The target is uL23, a protein of the large ribosomal subunit, from a Micrarchaeota archaeon. The site is a largely hydrophobic surface where its N-terminal strand lies near a helix and the C-terminal end of the chain. The binder is an antibody Fv. Every structure and every verdict on binding here comes from computation, and none from experiment.

Target sequence: MIIAILRTEKAMNDLMNNKLYFIVDLRATKPQIKEFVEKNFNVKVESVRTHINMRGEKIAIVKLAKDYNANEILDKITIG

Starting design: VH: QVQLVQSGAEVKKPGASVKVSCKVSGYTSKFRITHWVRQAPGKGLEWMGGFFKFLDEAIYAQKFQGRVTMTEDTSTDTAYMELSSLRSEDTAVYYCATSNFANVLSGWFDPWGQGTLVTVSS VL: QSVVTQPPSVSAAPGQKVTISCSGSSSNLGTNGFSWYQQLPGTAPKLLIYDNNKRPSGIPDRFSGSKSGTSATLGITGLQTGDEADYYCGTSENTKTLGVFGGGTKLTVL

Backbone model:
Amino acid sequence: MIIAILRTEKAMNDLMNNKLYFIVDLRATKPQIKEFVEKNFNVKVESVRTHINMRGEKIAIVKLAKDYNANEILDKITIG
Amino acid sequence: QVQLVQSGAEVKKPGASVKVSCKVSGYTSKFRITHWVRQAPGKGLEWMGGFFKFLDEAIYAQKFQGRVTMTEDTSTDTAYMELSSLRSEDTAVYYCATSNFANVLSGWFDPWGQGTLVTVSS
Amino acid sequence: QSVVTQPPSVSAAPGQKVTISCSGSSSNLGTNGFSWYQQLPGTAPKLLIYDNNKRPSGIPDRFSGSKSGTSATLGITGLQTGDEADYYCGTSENTKTLGVFGGGTKLTVL
């Protein structure tokens, strides 16, 4: 499951590459993350990459399909 | 513009349950998080958990896991916190407060409800 | 003990400046934001500072915030008798503990 949205300098810089960064449950799989993001944010996902950071958190880097804009999605979440 | 209005004070006996309501006005985003924070008389603020509107799920502070349930009625935008197996040390003012999922780790709680006094006495 | 620690009380005369510290004990706090709340007697907490150093609309600029490492500071200048209240810092420890508050600081304006 997705637990938080990251707004680190790296995450914010990658918005221009149409990517959103999340902290996810350690047991979450890439297909589960893709399905969750598509359903809850009404987007299509091109790819999901994951890694474990130095704090032991699972980071998901979710690239949106070209018809969607990660900046606009993040703005929608922030504004409400 | 955003307002949180809570239900009135309650007096309960040990072993009972209490359900406090919090009506949210002016915050229509599905990314709202509604938190519950309590304050025992003369004491500080204690976070109890938060309900994520878009997930329809709650995260509870470990201390309250198993005794607390947080829900929301989407038709009325009313959040509820139910605390069971009440003890005298549960006497406190219970606040609801909001945050946004986009800022959950850098988050702040704004606005707050007016508070609901729950008194547990025999 | 709480993850964050505040002095139990501070005092200063009207017109003076005071600072209230909030010291974290967890490395996670180095990356998370701090907020500050004012609680006047008999009222709900009110947000004064968010995201370390930002003021919501309606909060005068004599309230300021800063962060260094895992510690945060609330500054109040031009103290007024109406500033007598309890002040709480707040933060998030992790994704399972979204609200962590300091023990509160009682400000007395003498």

Binder residues carry H: or L: for the heavy or light chain, and target residues have no prefix. Numbering is sequential along each chain and follows no antibody scheme. Each variant is made from, and compared with, the parent sequence, meaning the best design so far.

## Variant 1: heavy positions 54 and 104

Q: What happens to binding in the variant with H:Phe54 to Arg and H:Val104 to Ile?

A: It is predicted to fall sharply, and the antibody cannot be placed reliably. In the parent, H:Phe54 rests against Phe36 and Asn40 on the helix, and H:Val104 against Ala4 on the strand. Arginine brings charge to an aromatic contact and isoleucine adds bulk, so either could be responsible.

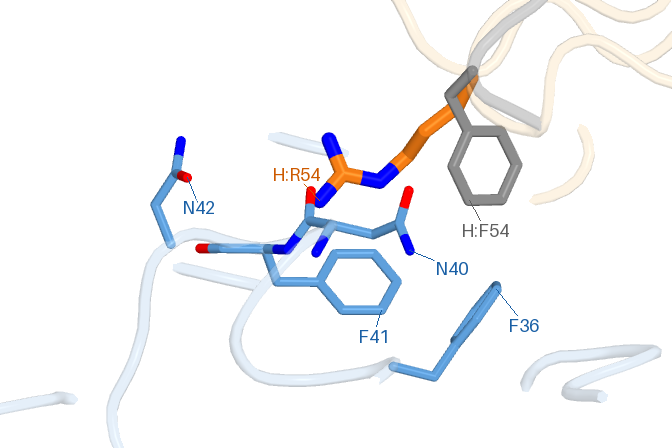
H:Phe54 to Arg, laid onto the parent's pose near Phe36 and Asn40, with the old side chain gray, the new one orange and target residues blue. Throughout, dashed lines are the polar contacts of just the one model drawn; a bond that most other predictions lack is treated as absent in the text.

## Variant 2: heavy 29 and light 95

Q: Would I regret ordering H:Ser29 to Asn with L:Thr95 to Ile?

A: Probably; predicted binding gets worse. Position H:29, in CDR-H1, trades contact with Gly80 for a hydrogen bond to the Ile77 backbone. In CDR-L3, L:Thr95 touches Ile3 and Ile23, but isoleucine keeps only Ile3, and L:Asn28 also leaves Arg55. The lost packing may outweigh the new bond.

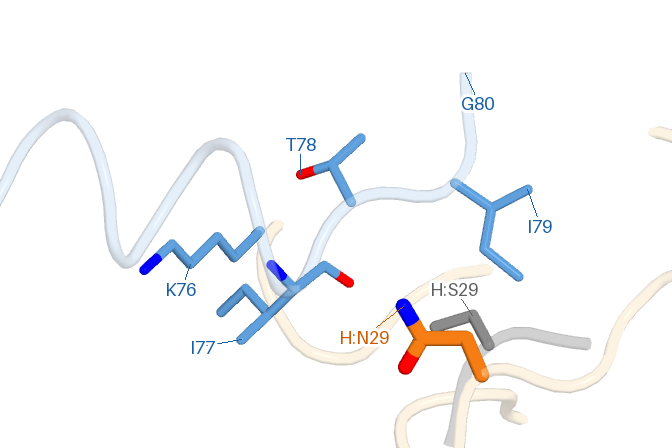
H:Ser29 to Asn beside the target's Ile77 and Gly80.

## Variant 3: heavy 52 and light 97

Q: Which direction does binding move with H:Phe52 to Tyr and L:Thr97 to Asn?

A: Upward, by prediction. H:Phe52, in CDR-H2, has no lasting contact with the target, whereas tyrosine hydrogen-bonds to the Ile3 backbone. Position L:97 makes no consistent contact before or after. The added hydroxyl is the likelier cause, though it is not tested alone. Both mutations enter the parent sequence.

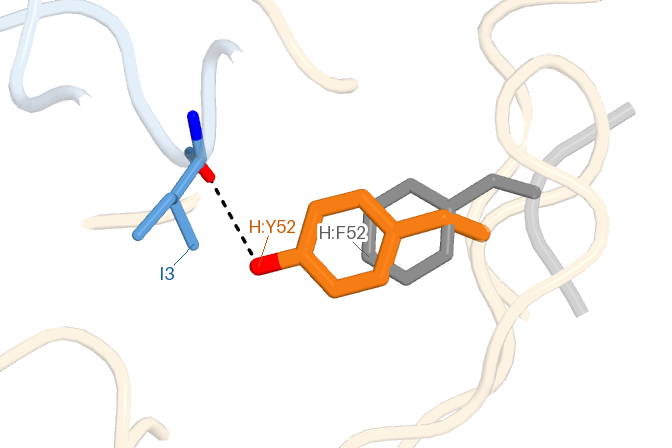
H:Phe52 to Tyr next to the target's Ile3.

## Variant 4: heavy 105 and light 94

Q: What do H:Leu105 to Trp and L:Asn94 to Tyr do to binding?

A: It is expected to stay put. Position H:105 shifts from Ala4 to Arg7, while L:94, which only grazes Glu57 as asparagine, now covers Ala4, Leu6 and Ile23. H:Ile59 also reaches Ile3. However, H:Lys30 loses its bond to the Asn40 backbone, H:Val104 leaves Ala4 and L:Thr95 leaves Ile23. Gains and losses seem to cancel, and the parent stays.

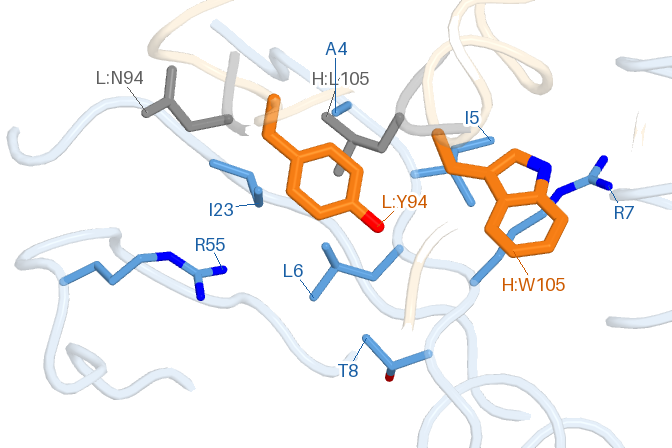
L:Asn94 to Tyr and H:Leu105 to Trp near Ala4, Leu6, Arg7 and Ile23.

## Variant 5: heavy 29 and 101

Q: Is H:Ser29 to Asn with H:Phe101 to Trp an order I'd regret?

A: Very probably; modelled binding gets much worse. H:Phe101, in CDR-H3, lies against Ile2 through Ile5 and Phe41. Tryptophan adds Phe22, Ile77 and a hydrogen bond to the Ile3 backbone, but H:Tyr52 loses its own bond there and H:Val104 leaves Ala4. H:Asn29 stays on Gly80 and bonds to its backbone. The larger ring may displace its neighbours, although H:Asn29 shares the suspicion.

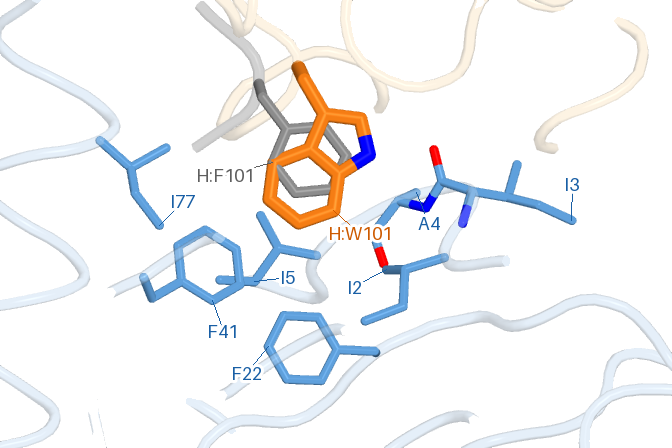
H:Phe101 to Trp among Ile2 to Ile5, Phe22, Phe41 and Ile77.

## Variant 6: light 95

Q: Which way does binding go with L:Thr95 to Trp?

A: Downward, in the prediction. Tryptophan keeps threonine's contacts with Ile3 and Ile23 and extends to Glu57, so the contacts alone do not explain the decline. Perhaps so large a ring fits awkwardly against these strands.

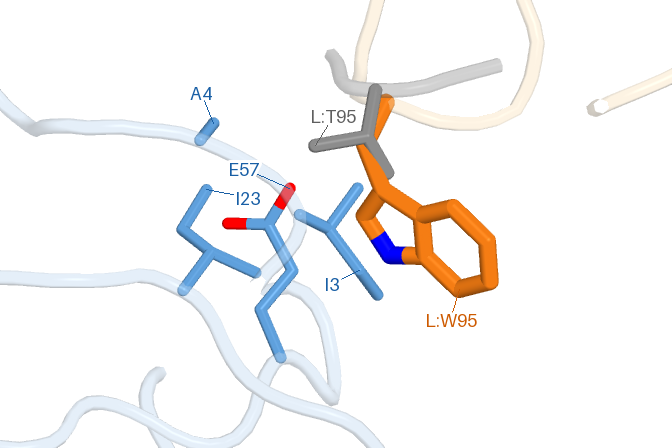
L:Thr95 to Trp beside Ile3, Ile23 and Glu57.

## Variant 7: heavy 102 and 104

Q: What happens to binding with H:Ala102 to Gln and H:Val104 to Lys?

A: It is predicted to drop steeply, with no dependable model of the complex. In the parent, these small CDR-H3 side chains sit against Ile77 and Ala4, respectively. Long polar replacements plausibly suit such nonpolar contacts badly, but their effects cannot be separated.

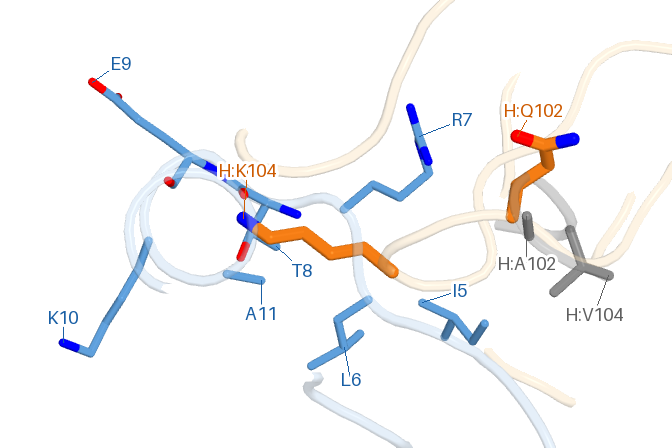
H:Ala102 to Gln and H:Val104 to Lys, laid onto the parent's pose near Ile5 through Ala11.

## Variant 8: heavy 100 and light 95

Q: Would I be sorry to order H:Asn100 to Ser with L:Thr95 to Phe?

A: Very likely; computed binding is far weaker. H:Asn100, in CDR-H3, hydrogen-bonds to the backbone of Ile77 and Thr78 and rests against Thr78. Serine, apparently too short, merely brushes them. L:Phe95 retains Ile3 and Ile23, but since tryptophan does poorly there, this ring may contribute too.

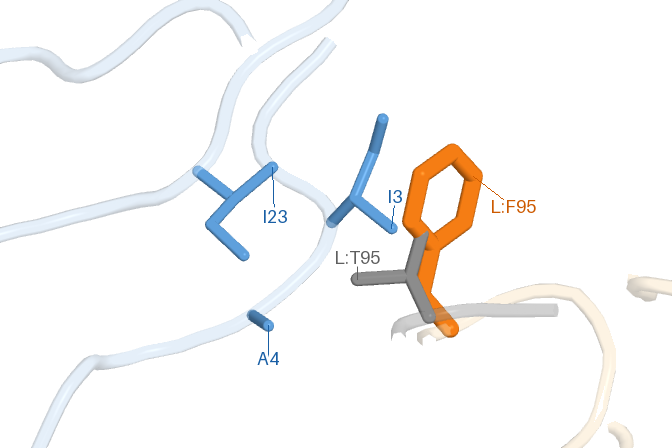
L:Thr95 to Phe near Ile3, Ala4 and Ile23.

## Variant 9: heavy 31 and 100

Q: In which direction do H:Phe31 to Ile and H:Asn100 to Tyr move binding?

A: Far downward, as modelled, and no trustworthy pose emerges. H:Phe31, in CDR-H1, ordinarily packs against Phe41 and Ile77, and H:Asn100 holds the backbone of Ile77 and Thr78. Losing an aromatic ring and an amide together may undo this side of the interface, though their shares are unknown.

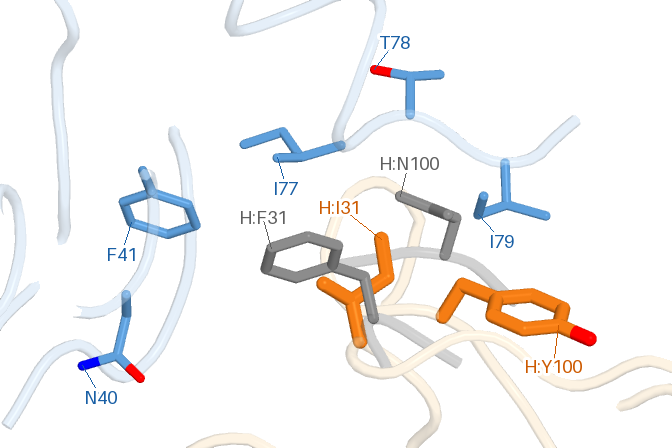
H:Phe31 to Ile and H:Asn100 to Tyr near Phe41, Ile77 and Thr78.

## Variant 10: heavy 52 and 104

Q: What becomes of binding with H:Tyr52 to Leu and H:Val104 to Tyr?

A: It is expected to fall a long way, and the antibody's placement becomes uncertain. Leucine has no hydroxyl to bond with the Ile3 backbone, and tyrosine puts a ring where valine meets Ala4. Isoleucine, lysine and tyrosine at H:104 all accompany a lost pose, suggesting limited room, but each arrives with another mutation.

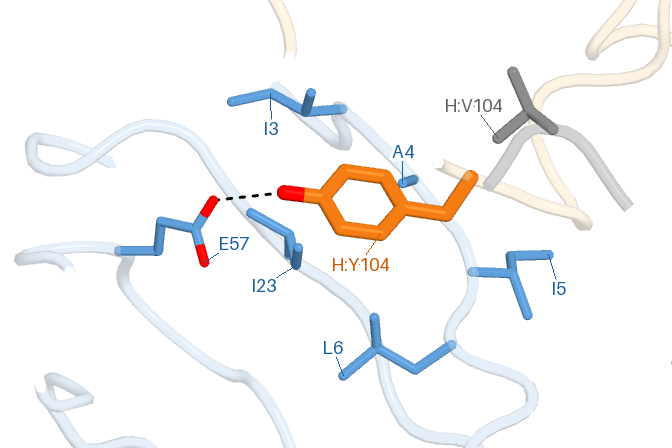
H:Val104 to Tyr beside Ile3 through Leu6, Ile23 and Glu57.

## Variant 11: heavy 57 and light 51

Q: Would I regret ordering H:Glu57 to Met with L:Asp51 to Glu?

A: Not really; predicted binding is about unchanged. Position H:57, in CDR-H2, gives up Met1 and only skims Ile3. Position L:51, in CDR-L2, loses its faint touch on Arg7, and L:Asn28 leaves Arg55. These contacts appear to matter little here, and the parent is kept.

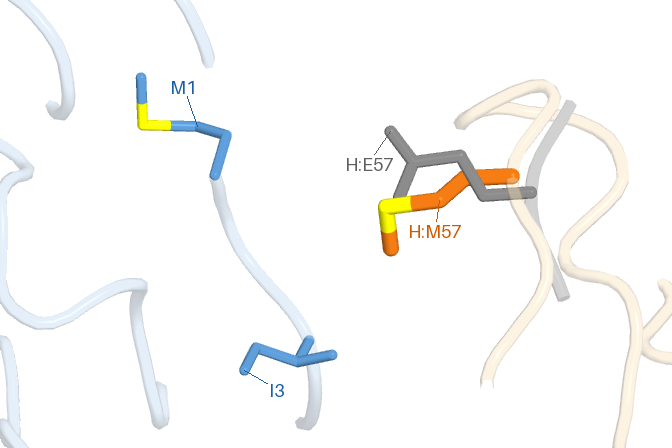
H:Glu57 to Met near the target's Met1 and Ile3.

## Variant 12: heavy 100

Q: Which direction does binding take with H:Asn100 to Thr?

A: Downward, the model says. Threonine still bonds to the Ile77 backbone and touches Thr78, but it loses the bond to the Thr78 backbone, while H:Phe101 gains Phe22. A hydroxyl seems only a partial substitute for asparagine's amide, which reaches farther.

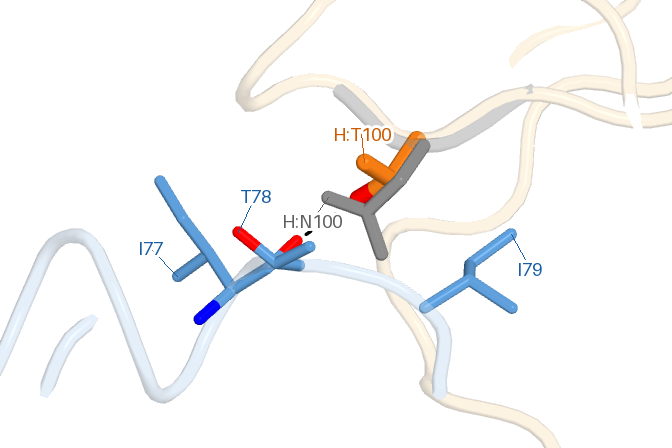
H:Asn100 to Thr beside Ile77, Thr78 and Ile79.

## Variant 13: heavy 100 and light 51

Q: What happens to binding in the variant with H:Asn100 to Leu and L:Asp51 to Gly?

A: It is predicted to go down heavily. Leucine packs against Thr78 and Ile79, but its side chain cannot form asparagine's hydrogen bonds. Glycine drops the marginal contact with Arg7, and H:Phe101 again reaches Phe22. Leucine is about asparagine's size, so lost polarity is a plausible cause, though glycine may add to it.

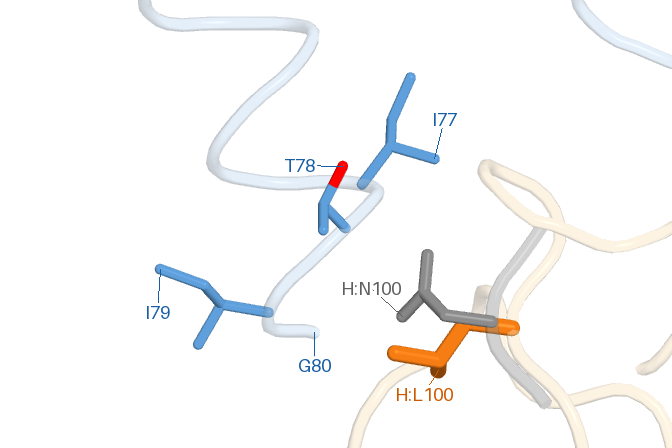
H:Asn100 to Leu near Ile77 through Gly80.

## Variant 14: heavy 100

Q: Is H:Asn100 to Gln something I'd regret ordering?

A: Probably; binding is computed to weaken. Glutamine keeps the amide, yet it loses the bonds to Ile77 and Thr78 and scarcely meets Thr78 and Gly80. One extra methylene seems to carry the group out of position. Taken together, the variants here suggest that both length and chemistry matter.

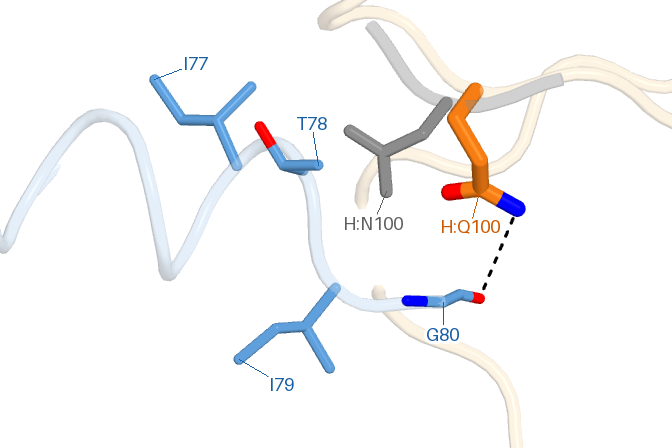
H:Asn100 to Gln near Ile77 through Gly80.

## Variant 15: heavy 101

Q: Which way does H:Phe101 to Leu move binding?

A: Upward, by prediction. Leucine gives up Phe41 but keeps Ile2 through Ile5, and its backbone now hydrogen-bonds to that of Ile5. H:Tyr52 gains packing on Ile3 and H:Lys30 on Asn40, although H:Val104 leaves Ala4. A smaller hydrophobe may let the loop settle against the strand, which also fits the poor showing of the tryptophan variant. H:Leu101 joins the parent sequence.

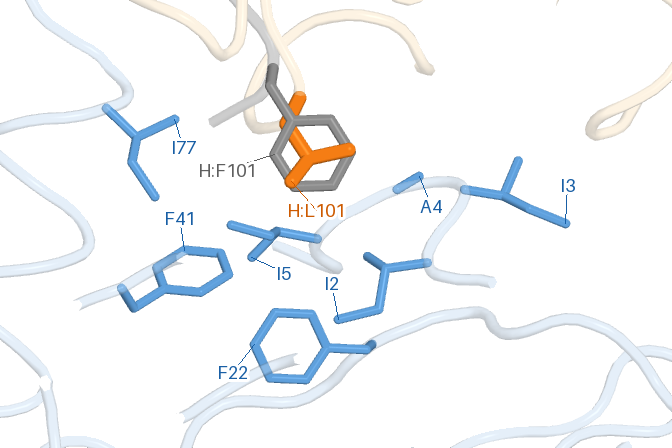
H:Phe101 to Leu among Ile2 to Ile5, Phe22, Phe41 and Ile77.

## Variant 16: heavy 30

Q: What does H:Lys30 to Arg do to binding?

A: It is expected to hold steady. Arginine keeps this CDR-H1 position's bond to the Asn40 backbone and exchanges packing on Asn40 for further hydrogen bonding. H:Asn100 picks up a bond to the Thr78 backbone, which the current parent lacks. Either long, basic side chain appears to serve, and lysine remains.

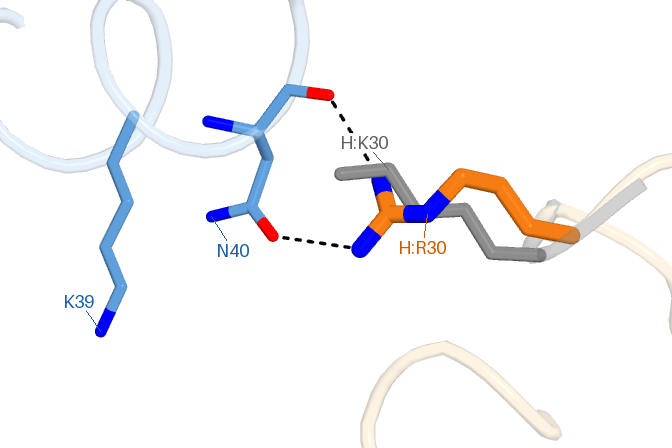
H:Lys30 to Arg beside Lys39 and Asn40.

## Variant 17: light 51 and 95

Q: Would I regret an order for L:Asp51 to Ile with L:Thr95 to Val?

A: No, predicted binding improves. In the current parent, L:Asp51 forms a salt bridge with Arg7, which isoleucine replaces with packing. Valine, shaped like threonine but nonpolar, keeps Ile3 and Ile23, adds Glu57 and bonds to it through its own backbone. Elsewhere, H:Lys30 gains a hydrogen bond to Asn40, H:Leu105 reaches Leu6 and L:Asn32 reaches Arg7, while H:Leu55 leaves Phe36.

Valine may supply a hydrophobic surface without the bulk of isoleucine, phenylalanine or tryptophan. Neither mutation can claim the gain alone, and both enter the parent sequence.

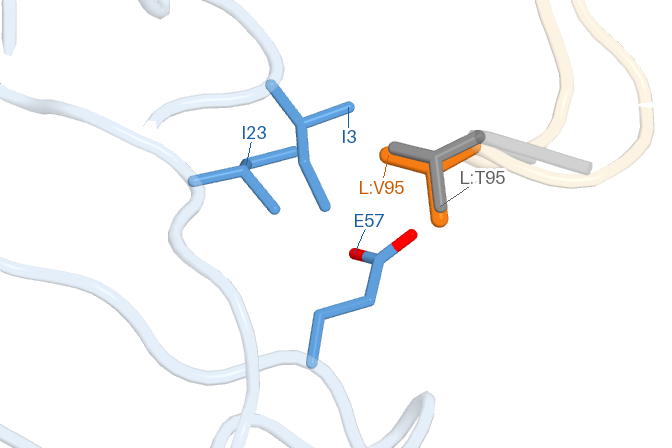
L:Thr95 to Val beside Ile3, Ile23 and Glu57.

## Variant 18: heavy 103

Q: Where does binding go with H:Asn103 to Ser?

A: Nowhere much; the prediction stays flat. H:Asn103, in CDR-H3, hydrogen-bonds to Arg7, while serine keeps no regular contact. H:Asn100 meanwhile gains a bond to the Thr78 backbone. That may compensate, or the Arg7 bond may be worth little. The parent is retained.

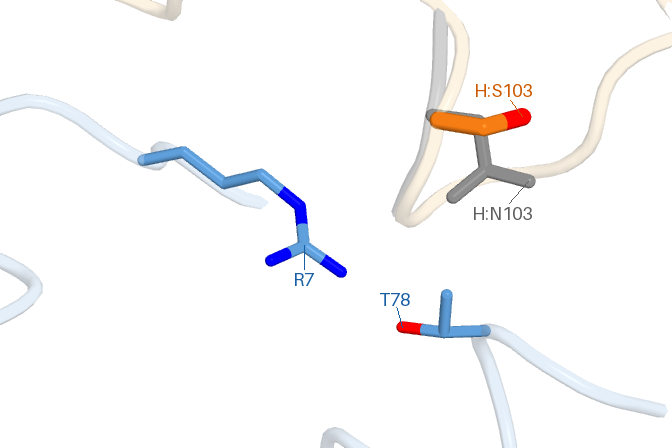
H:Asn103 to Ser with the target's Arg7 and Thr78.

## What the target asks of a binder

The best design overall is variant 17, which carries H:Tyr52, H:Leu101, L:Ile51, L:Val95 and L:Asn97. It is predicted to bind far better than the starting design, and its interface is modelled with confidence.

Final design: VH: QVQLVQSGAEVKKPGASVKVSCKVSGYTSKFRITHWVRQAPGKGLEWMGGFYKFLDEAIYAQKFQGRVTMTEDTSTDTAYMELSSLRSEDTAVYYCATSNLANVLSGWFDPWGQGTLVTVSS VL: QSVVTQPPSVSAAPGQKVTISCSGSSSNLGTNGFSWYQQLPGTAPKLLIYINNKRPSGIPDRFSGSKSGTSATLGITGLQTGDEADYYCGTSENVKNLGVFGGGTKLTVL

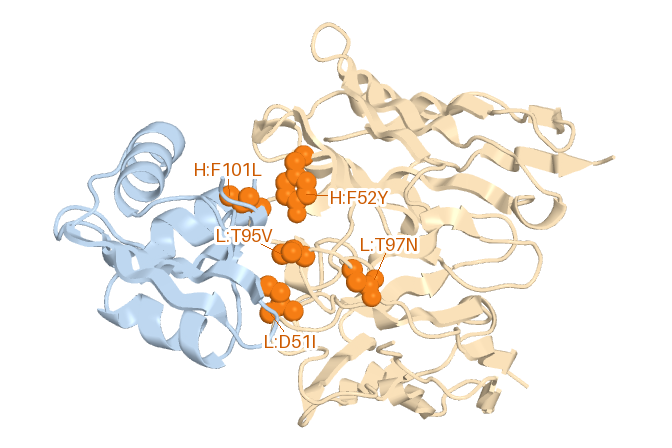
The whole final complex, with the target pale blue, the binder pale orange and side chains that differ from the start as orange spheres.

Along the target's N-terminal strand, the predictions favor modest hydrophobes combined with backbone hydrogen bonds. H:Leu101 covers Ile2, Ile3 and Ile5 and pairs with the Ile5 backbone. H:Tyr52 offers a hydroxyl to the Ile3 backbone, H:Leu105 covers Ala4 and Leu6, and compact L:Val95 meets Ile3, Ile23 and Glu57.

At the C-terminal end, they favor asparagine at H:100, bonded to the Ile77 backbone, over every alternative tried. On the helix side, they support keeping the rings of H:Phe31, against Phe41 and Ile77, and H:Phe54, against Phe36, though neither is tested alone. Lysine or arginine serves at H:30 beside Asn40. Arg7 does not appear to need a salt bridge, and is met by L:Ile51, L:Asn32, H:Asn103 and the backbone of H:Ala102.

The predictions discourage large rings at L:95 and, less certainly because those mutations come in pairs, tryptophan at H:101, larger side chains at H:102 and H:104, and asparagine at H:29. On this surface they favor side chains of the right size that preserve backbone hydrogen bonds over those that simply touch more of the target.